The target is aminopeptidase N from Betaproteobacteria, possibly a single domain of it.

Target sequence: MRAVLRQPELDAAFKELVLTLPSETYLAEQLDEVDPQRIHAVREAMREQLARELHDDWQWAFESHRYNGGYQPDTLPAGRRALAGLALTYLCLDARSSGDAVWPGKAYQRFKDADNMTDRFNALSALVQSGHALATPALARFYSLFKSEELVLDKWFALQAGACDRSGQILPAVRQLLKHPDFNLKNPNRARSVIFSYCCANPAAFHRADAGGYVFWSEQVLELDAINPQVAARLARALDRWKKLVEPWRSAAREALVRVAAKADLSNDVREVVTRSLAD

Starting binder sequence: FLDVMLEYVEEAIDNGDDNSDLLLLLLEAQLDQIEDAIDRFYGDNKDLKRALRRYRKRFKDARDRHDS

All structures and binding effects here are model predictions, and experiments might show something different.

## Mutant 1

What does F1D+Y42L+R58L do to the starting binder? It is predicted to be neutral. The binder's N-terminal F1 lies against target L19, L21, L50, L54 and W58, whereas aspartate reaches only M1 and L19. In the loop after binder helix 2, L42 keeps tyrosine's contacts with target L10 and F14 but loses its hydrogen bond to the D11 backbone. Position 58 is off the interface. The lost contacts seem dispensable, and the start remains the running best.

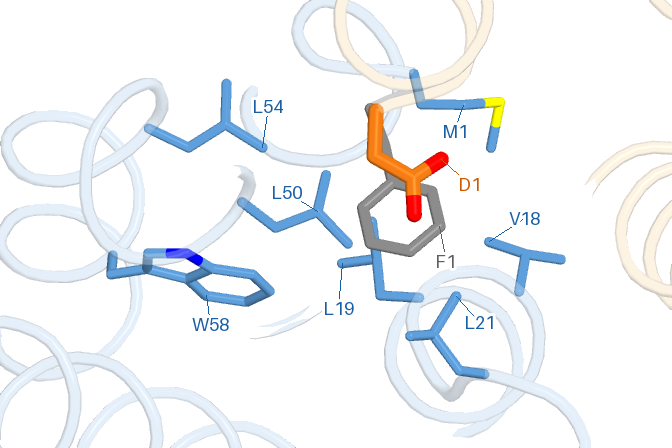
F1D near target L19, L21, L50, L54 and W58, with the old side chain gray, the new one orange and target residues blue. In every panel, a dashed line is a polar contact in that particular model; the text goes by what most predictions agree on, which may be fewer bonds.

## Mutant 2

How does L22F+A37N+R40M, all in helix 2, compare? It ranks worse. Binder L22 nestles among target L31, R38, I39 and V42, and phenylalanine loses I39. N37 brings a polar amide against target F14, L17 and V18, while M40 makes no lasting contact. An ill-fitting ring or a poorly hydrated amide could be responsible.

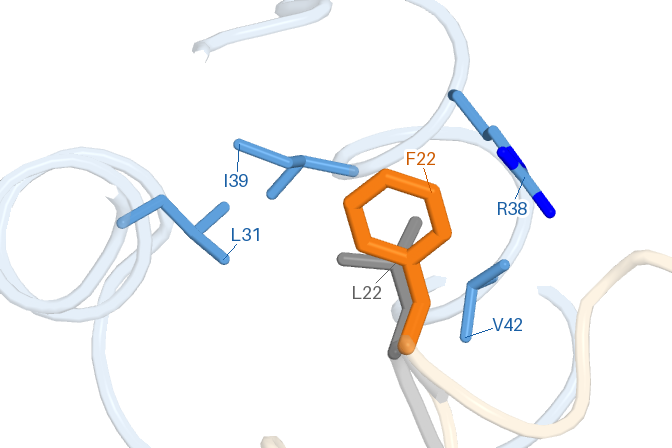
L22F with target L31, R38, I39 and V42.

## Mutant 3

Does A29V+Q33W+A37L change the picture? The model finds no real difference. Along helix 2, V29 meets target P22 and Y26 just as alanine does. W33 keeps glutamine's hydrogen bond to the target L17 backbone but drops the one to T20, and L37 extends to target V18. The added hydrophobic bulk brings no net gain and is not kept.

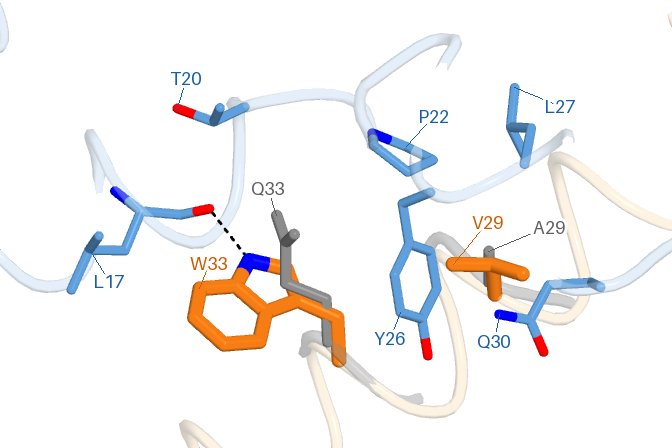
A29V and Q33W with target L17, T20, P22 and Y26.

## Mutant 4

What about Y8F+D18P+Q30H? It is predicted to stabilize the complex and becomes the running best. In binder helix 1, F8 sheds a hydroxyl and adds target A45 to its contacts with M46 and Q49. In the following loop, P18 preserves the backbone hydrogen bond to target R38 and may stiffen the chain. In helix 2, H30 gives up glutamine's bond to the target T20 backbone, keeps the one to V18, and rests against L21 and P22. Any of these could supply the gain.

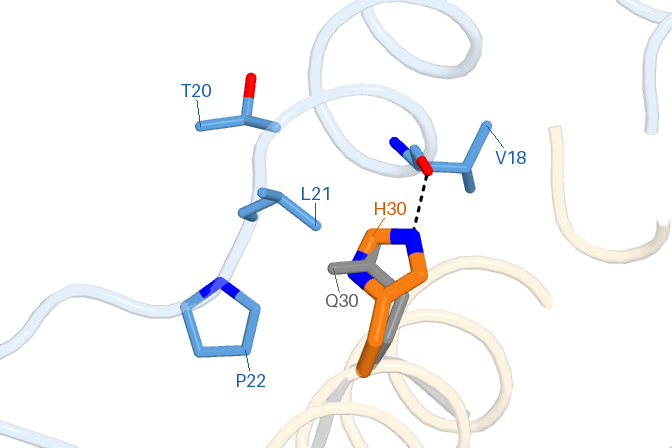
Q30H with target V18, T20, L21 and P22.

## Mutant 5

How does the new running best respond to L22E+H30D+Y55N? The mutant is far less likely to bind, by the model. E22 forms a salt bridge with target R38 but abandons L31 and I39, and binder D21 loses its own bridge to R38. D30 no longer bonds to the target V18 backbone, and N55, in helix 3, lacks tyrosine's faint contact with target M1. Placing carboxylates against largely nonpolar surfaces probably costs more than the new bridge returns.

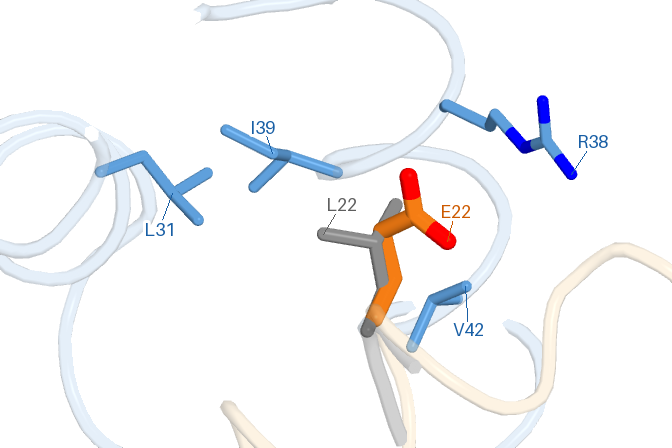
L22E with target L31, R38, I39 and V42.

## Mutant 6

What follows from L23K+L25M+L26A, a cluster in helix 2? It is predicted to be strongly deleterious. K23 still meets target V42, now bringing a charge, and M25 retains target L27, Q30 and L31. Binder L26 spans target P22, L27 and M46, but alanine falls short of P22. A cavity there is a plausible cause, though the lysine may contribute.

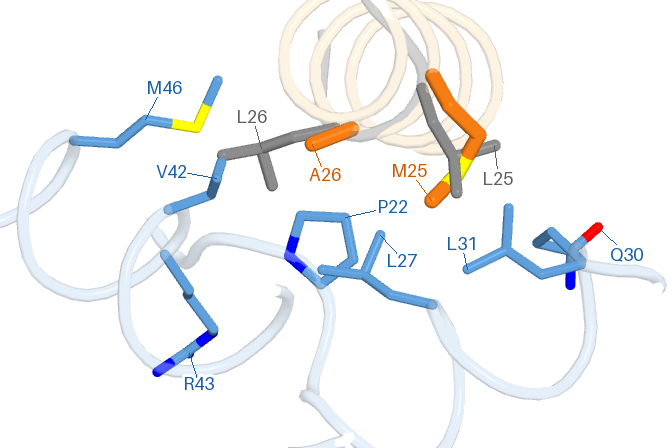
L26A and L25M with target P22, L27, Q30, L31 and M46.

## Mutant 7

And M5V+L22I+L26H? This mutant underperforms badly in silico. The shorter V5, in helix 1, holds target M46 and L50 but loses L21, and the β-branched I22 loses target L31. H26 keeps leucine's partners and adds target L21, yet sets a polar ring among hydrophobic side chains. The chemistry of a contact may matter more than its mere presence.

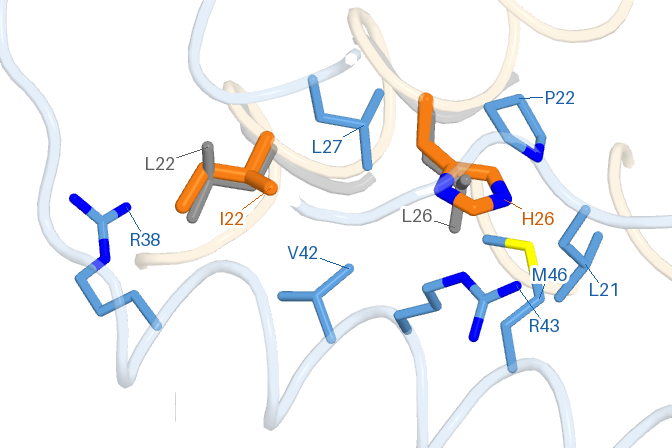
L26H and L22I with target L21, P22, L27, V42 and M46.

## Mutant 8

Where does L2I+P18K+D21N land? It ranks level with the running best and is not kept. I2 loses leucine's contact with target M1. K18 retains the hydrogen bond to target R38, as expected for a bond made through the binder's backbone. N21, early in helix 2, gives up the salt bridge to R38, suggesting that this charge pair contributes little.

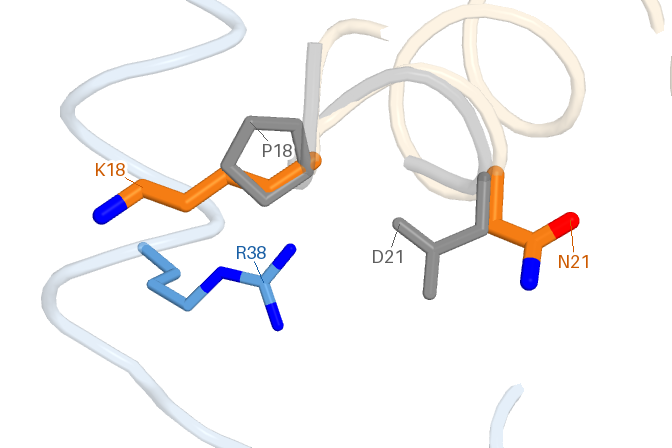
P18K and D21N with target R38.

## Mutant 9

What is the effect of F1I+V9N+Q33G? It is predicted to be neutral, so the running best stands. I1 touches only target L19 and L50, and position 9 in helix 1 grazes target M46 before and after. G33 loses glutamine's bonds to the target L17 and T20 backbones, while binder H30 picks up a bond to T20, perhaps compensating.

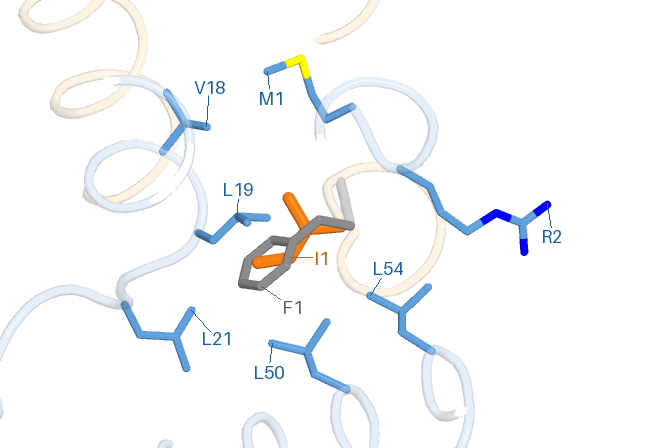
F1I with target L19, L21, L50 and L54.

## Mutant 10

How does D14N+I34T+D36A fare? It is predicted to be beneficial, and all three mutations enter the running best. T34, in helix 2, touches target V18 as isoleucine does, while positions 14 and 36 have no lasting target contact before or after. The contacts do not explain the gain. Removing negative charges, or alanine's preference for helices, might help.

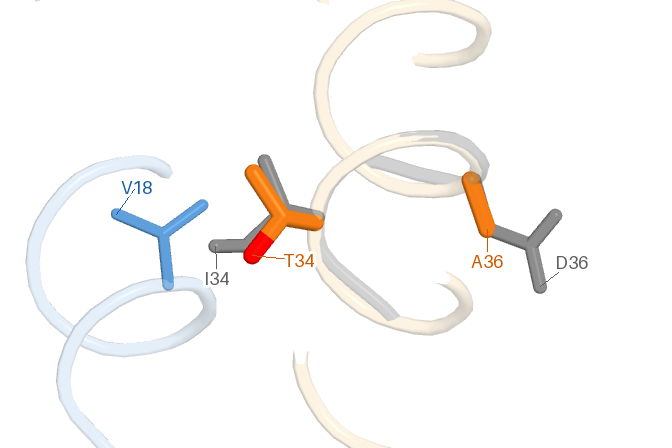
I34T and D36A with target V18.

## Mutant 11

Does F1M+D21Y+A37G alter the updated design's standing? It ranks about the same and is set aside. Methionine at binder position 1 keeps phenylalanine's partners except target W58. Y21 trades the salt bridge for glancing contact with target L31 and R38, and G37 only skims target F14 and L17. These positions appear tolerant.

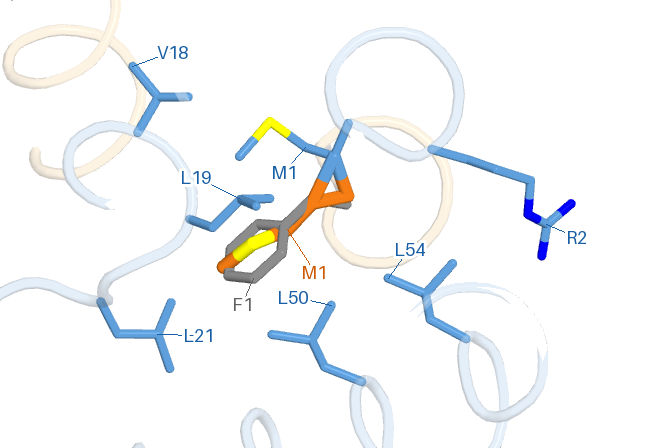
F1M with target L19, L21, L50 and L54.

## Mutant 12

What happens with L26A+R40F+Y42F? It is predicted to destabilize the complex severely. A26 again loses target P22, and binder M5 and L25 lose target L21 and L27, respectively. F40 lacks arginine's faint contact with target L17, and F42 loses target L10 and the bond to D11. Since L26A recurs with different companions and a similar result, it is the leading suspect.

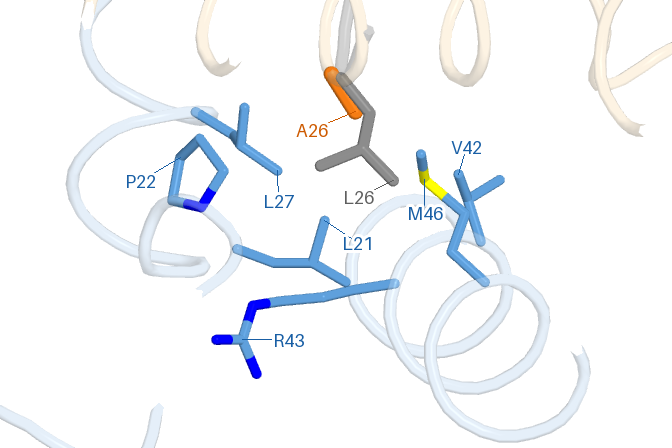
L26A with target L21, P22, L27 and M46.

## Mutant 13

Does F8M+I38L+F41Y shift the ranking? The mutant performs on a par with the running best in silico and is not kept. M8 still covers target A45, M46 and Q49. Late in helix 2, L38 keeps target F14, and Y41 adds target L17 to D11, A13 and F14. These conservative swaps seem to preserve the nonpolar fit.

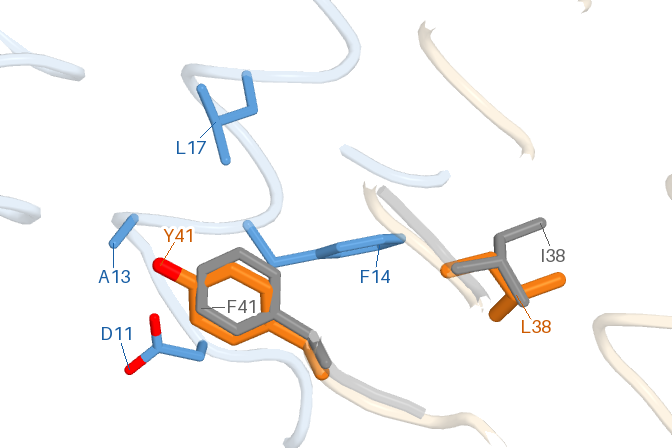
F41Y and I38L with target D11, A13, F14 and L17.

## Mutant 14

What does the model make of F1Y+L25F+L26K? It ranks far worse, and the binder cannot be placed reliably, so the new contacts are unknown. In the running best, binder F1, L25 and L26 all meet largely hydrophobic surfaces. A lysine facing target P22, L27 and M46 could be especially costly, though either new ring might contribute.

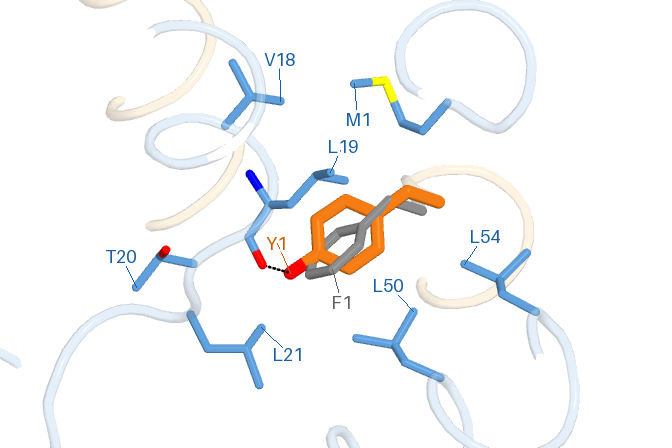
F1Y with target L19, L21, L50 and L54.

## Mutant 15

How does L22Y+H30S+Y42L compare? By the model, it is less likely to bind. Y22 keeps leucine's partners and adds a hydrogen bond to the target D35 backbone. S30 loses the bond to target V18 and only brushes L21 and P22, while L42 loses the bond to target D11. Y42L also appears in a neutral mutant, so suspicion falls on the bulky Y22 or the short S30.

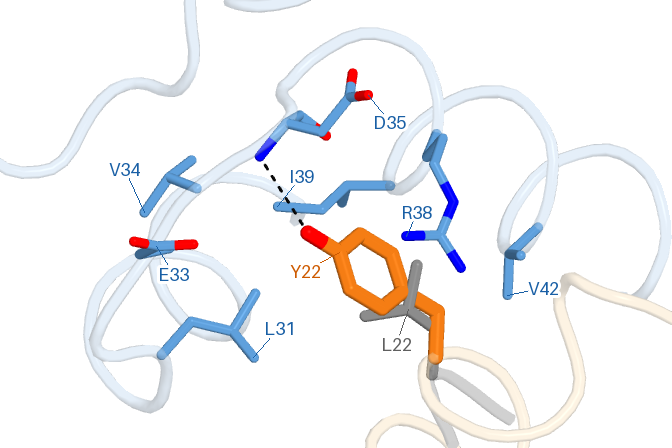
L22Y with target L31, D35, R38, I39 and V42.

## Mutant 16

What comes of F1Y+V4L+A29F? It is predicted to be highly deleterious. Y1 bonds to the target L19 backbone but leaves L21, L54 and W58. In helix 1, L4 retains target E53 and L54 but loses Q49 and L50. F29 leaves target P22 for L27 and Q30, which binder L25 loses, and stays against Y26. The ring may be crowding out its neighbor, although all three mutations disturb contacts.

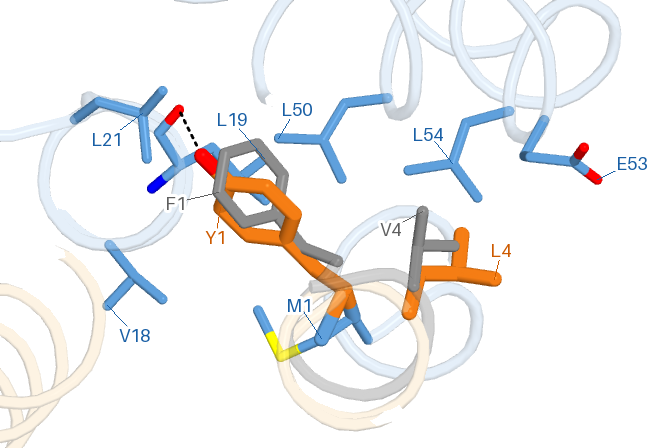
F1Y and V4L with target L19, L21, L50, E53 and L54.

## Mutant 17

And A29N+A37V+Y42F? It underperforms in silico. N29 sets a polar amide against target P22, Y26 and L27. V37 adds target V18, but binder Q33 loses its bond to the target L17 backbone, and F42 loses the bond to target D11. With alanine and valine both tolerated at position 29, polarity there is one possible cause.

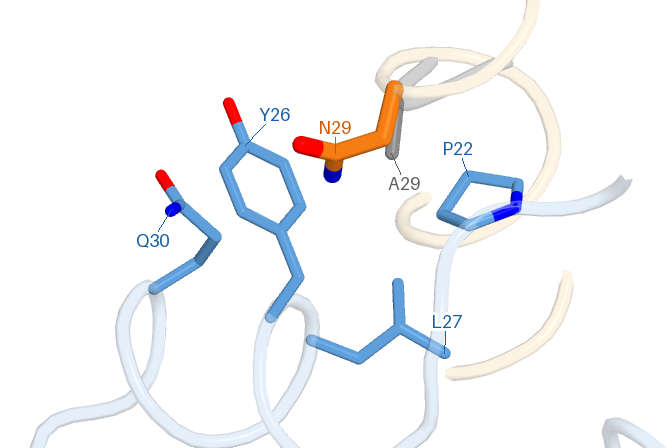
A29N with target P22, Y26, L27 and Q30.

## What this target wants

The overall best is mutant 10, which carries Y8F+D18P+Q30H+D14N+I34T+D36A. It ranks better than the start, and its predicted interface is confident.

Final binder sequence: FLDVMLEFVEEAINNGDPNSDLLLLLLEAHLDQTEAAIDRFYGDNKDLKRALRRYRKRFKDARDRHDS

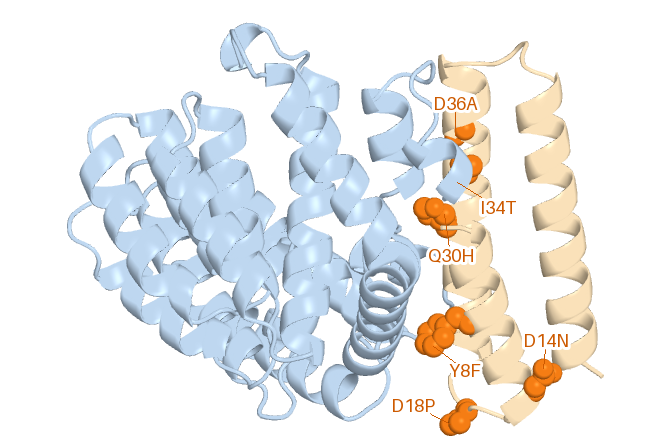
The final complex, with the target pale blue, the binder pale orange and side chains that differ from the start as orange spheres.

The predictions favor a hydrophobic face on binder helix 2, anchored by L26 against target P22, L27 and M46, and by L22 against target L31, I39 and V42. Every mutant replacing either leucine ranks worse, though each carries other mutations too. The model also favors a small nonpolar residue at position 29 and a side chain at 30, such as histidine, that reaches the target V18 backbone. On helix 1, it favors keeping V4 and M5, with phenylalanine or methionine at 8.

Binder positions 1, 18, 21, 33 and 37 appear more flexible, although both mutants with F1Y fare badly, and those with A37N or A37V also rank worse. Nonpolar or aromatic residues at 38, 41 and 42 suit the patch around target F14. The changes to avoid, by these predictions, are charges or rings at 22, small or polar residues at 26, rings or amides at 29, and new polar bonds bought at the expense of hydrophobic fit.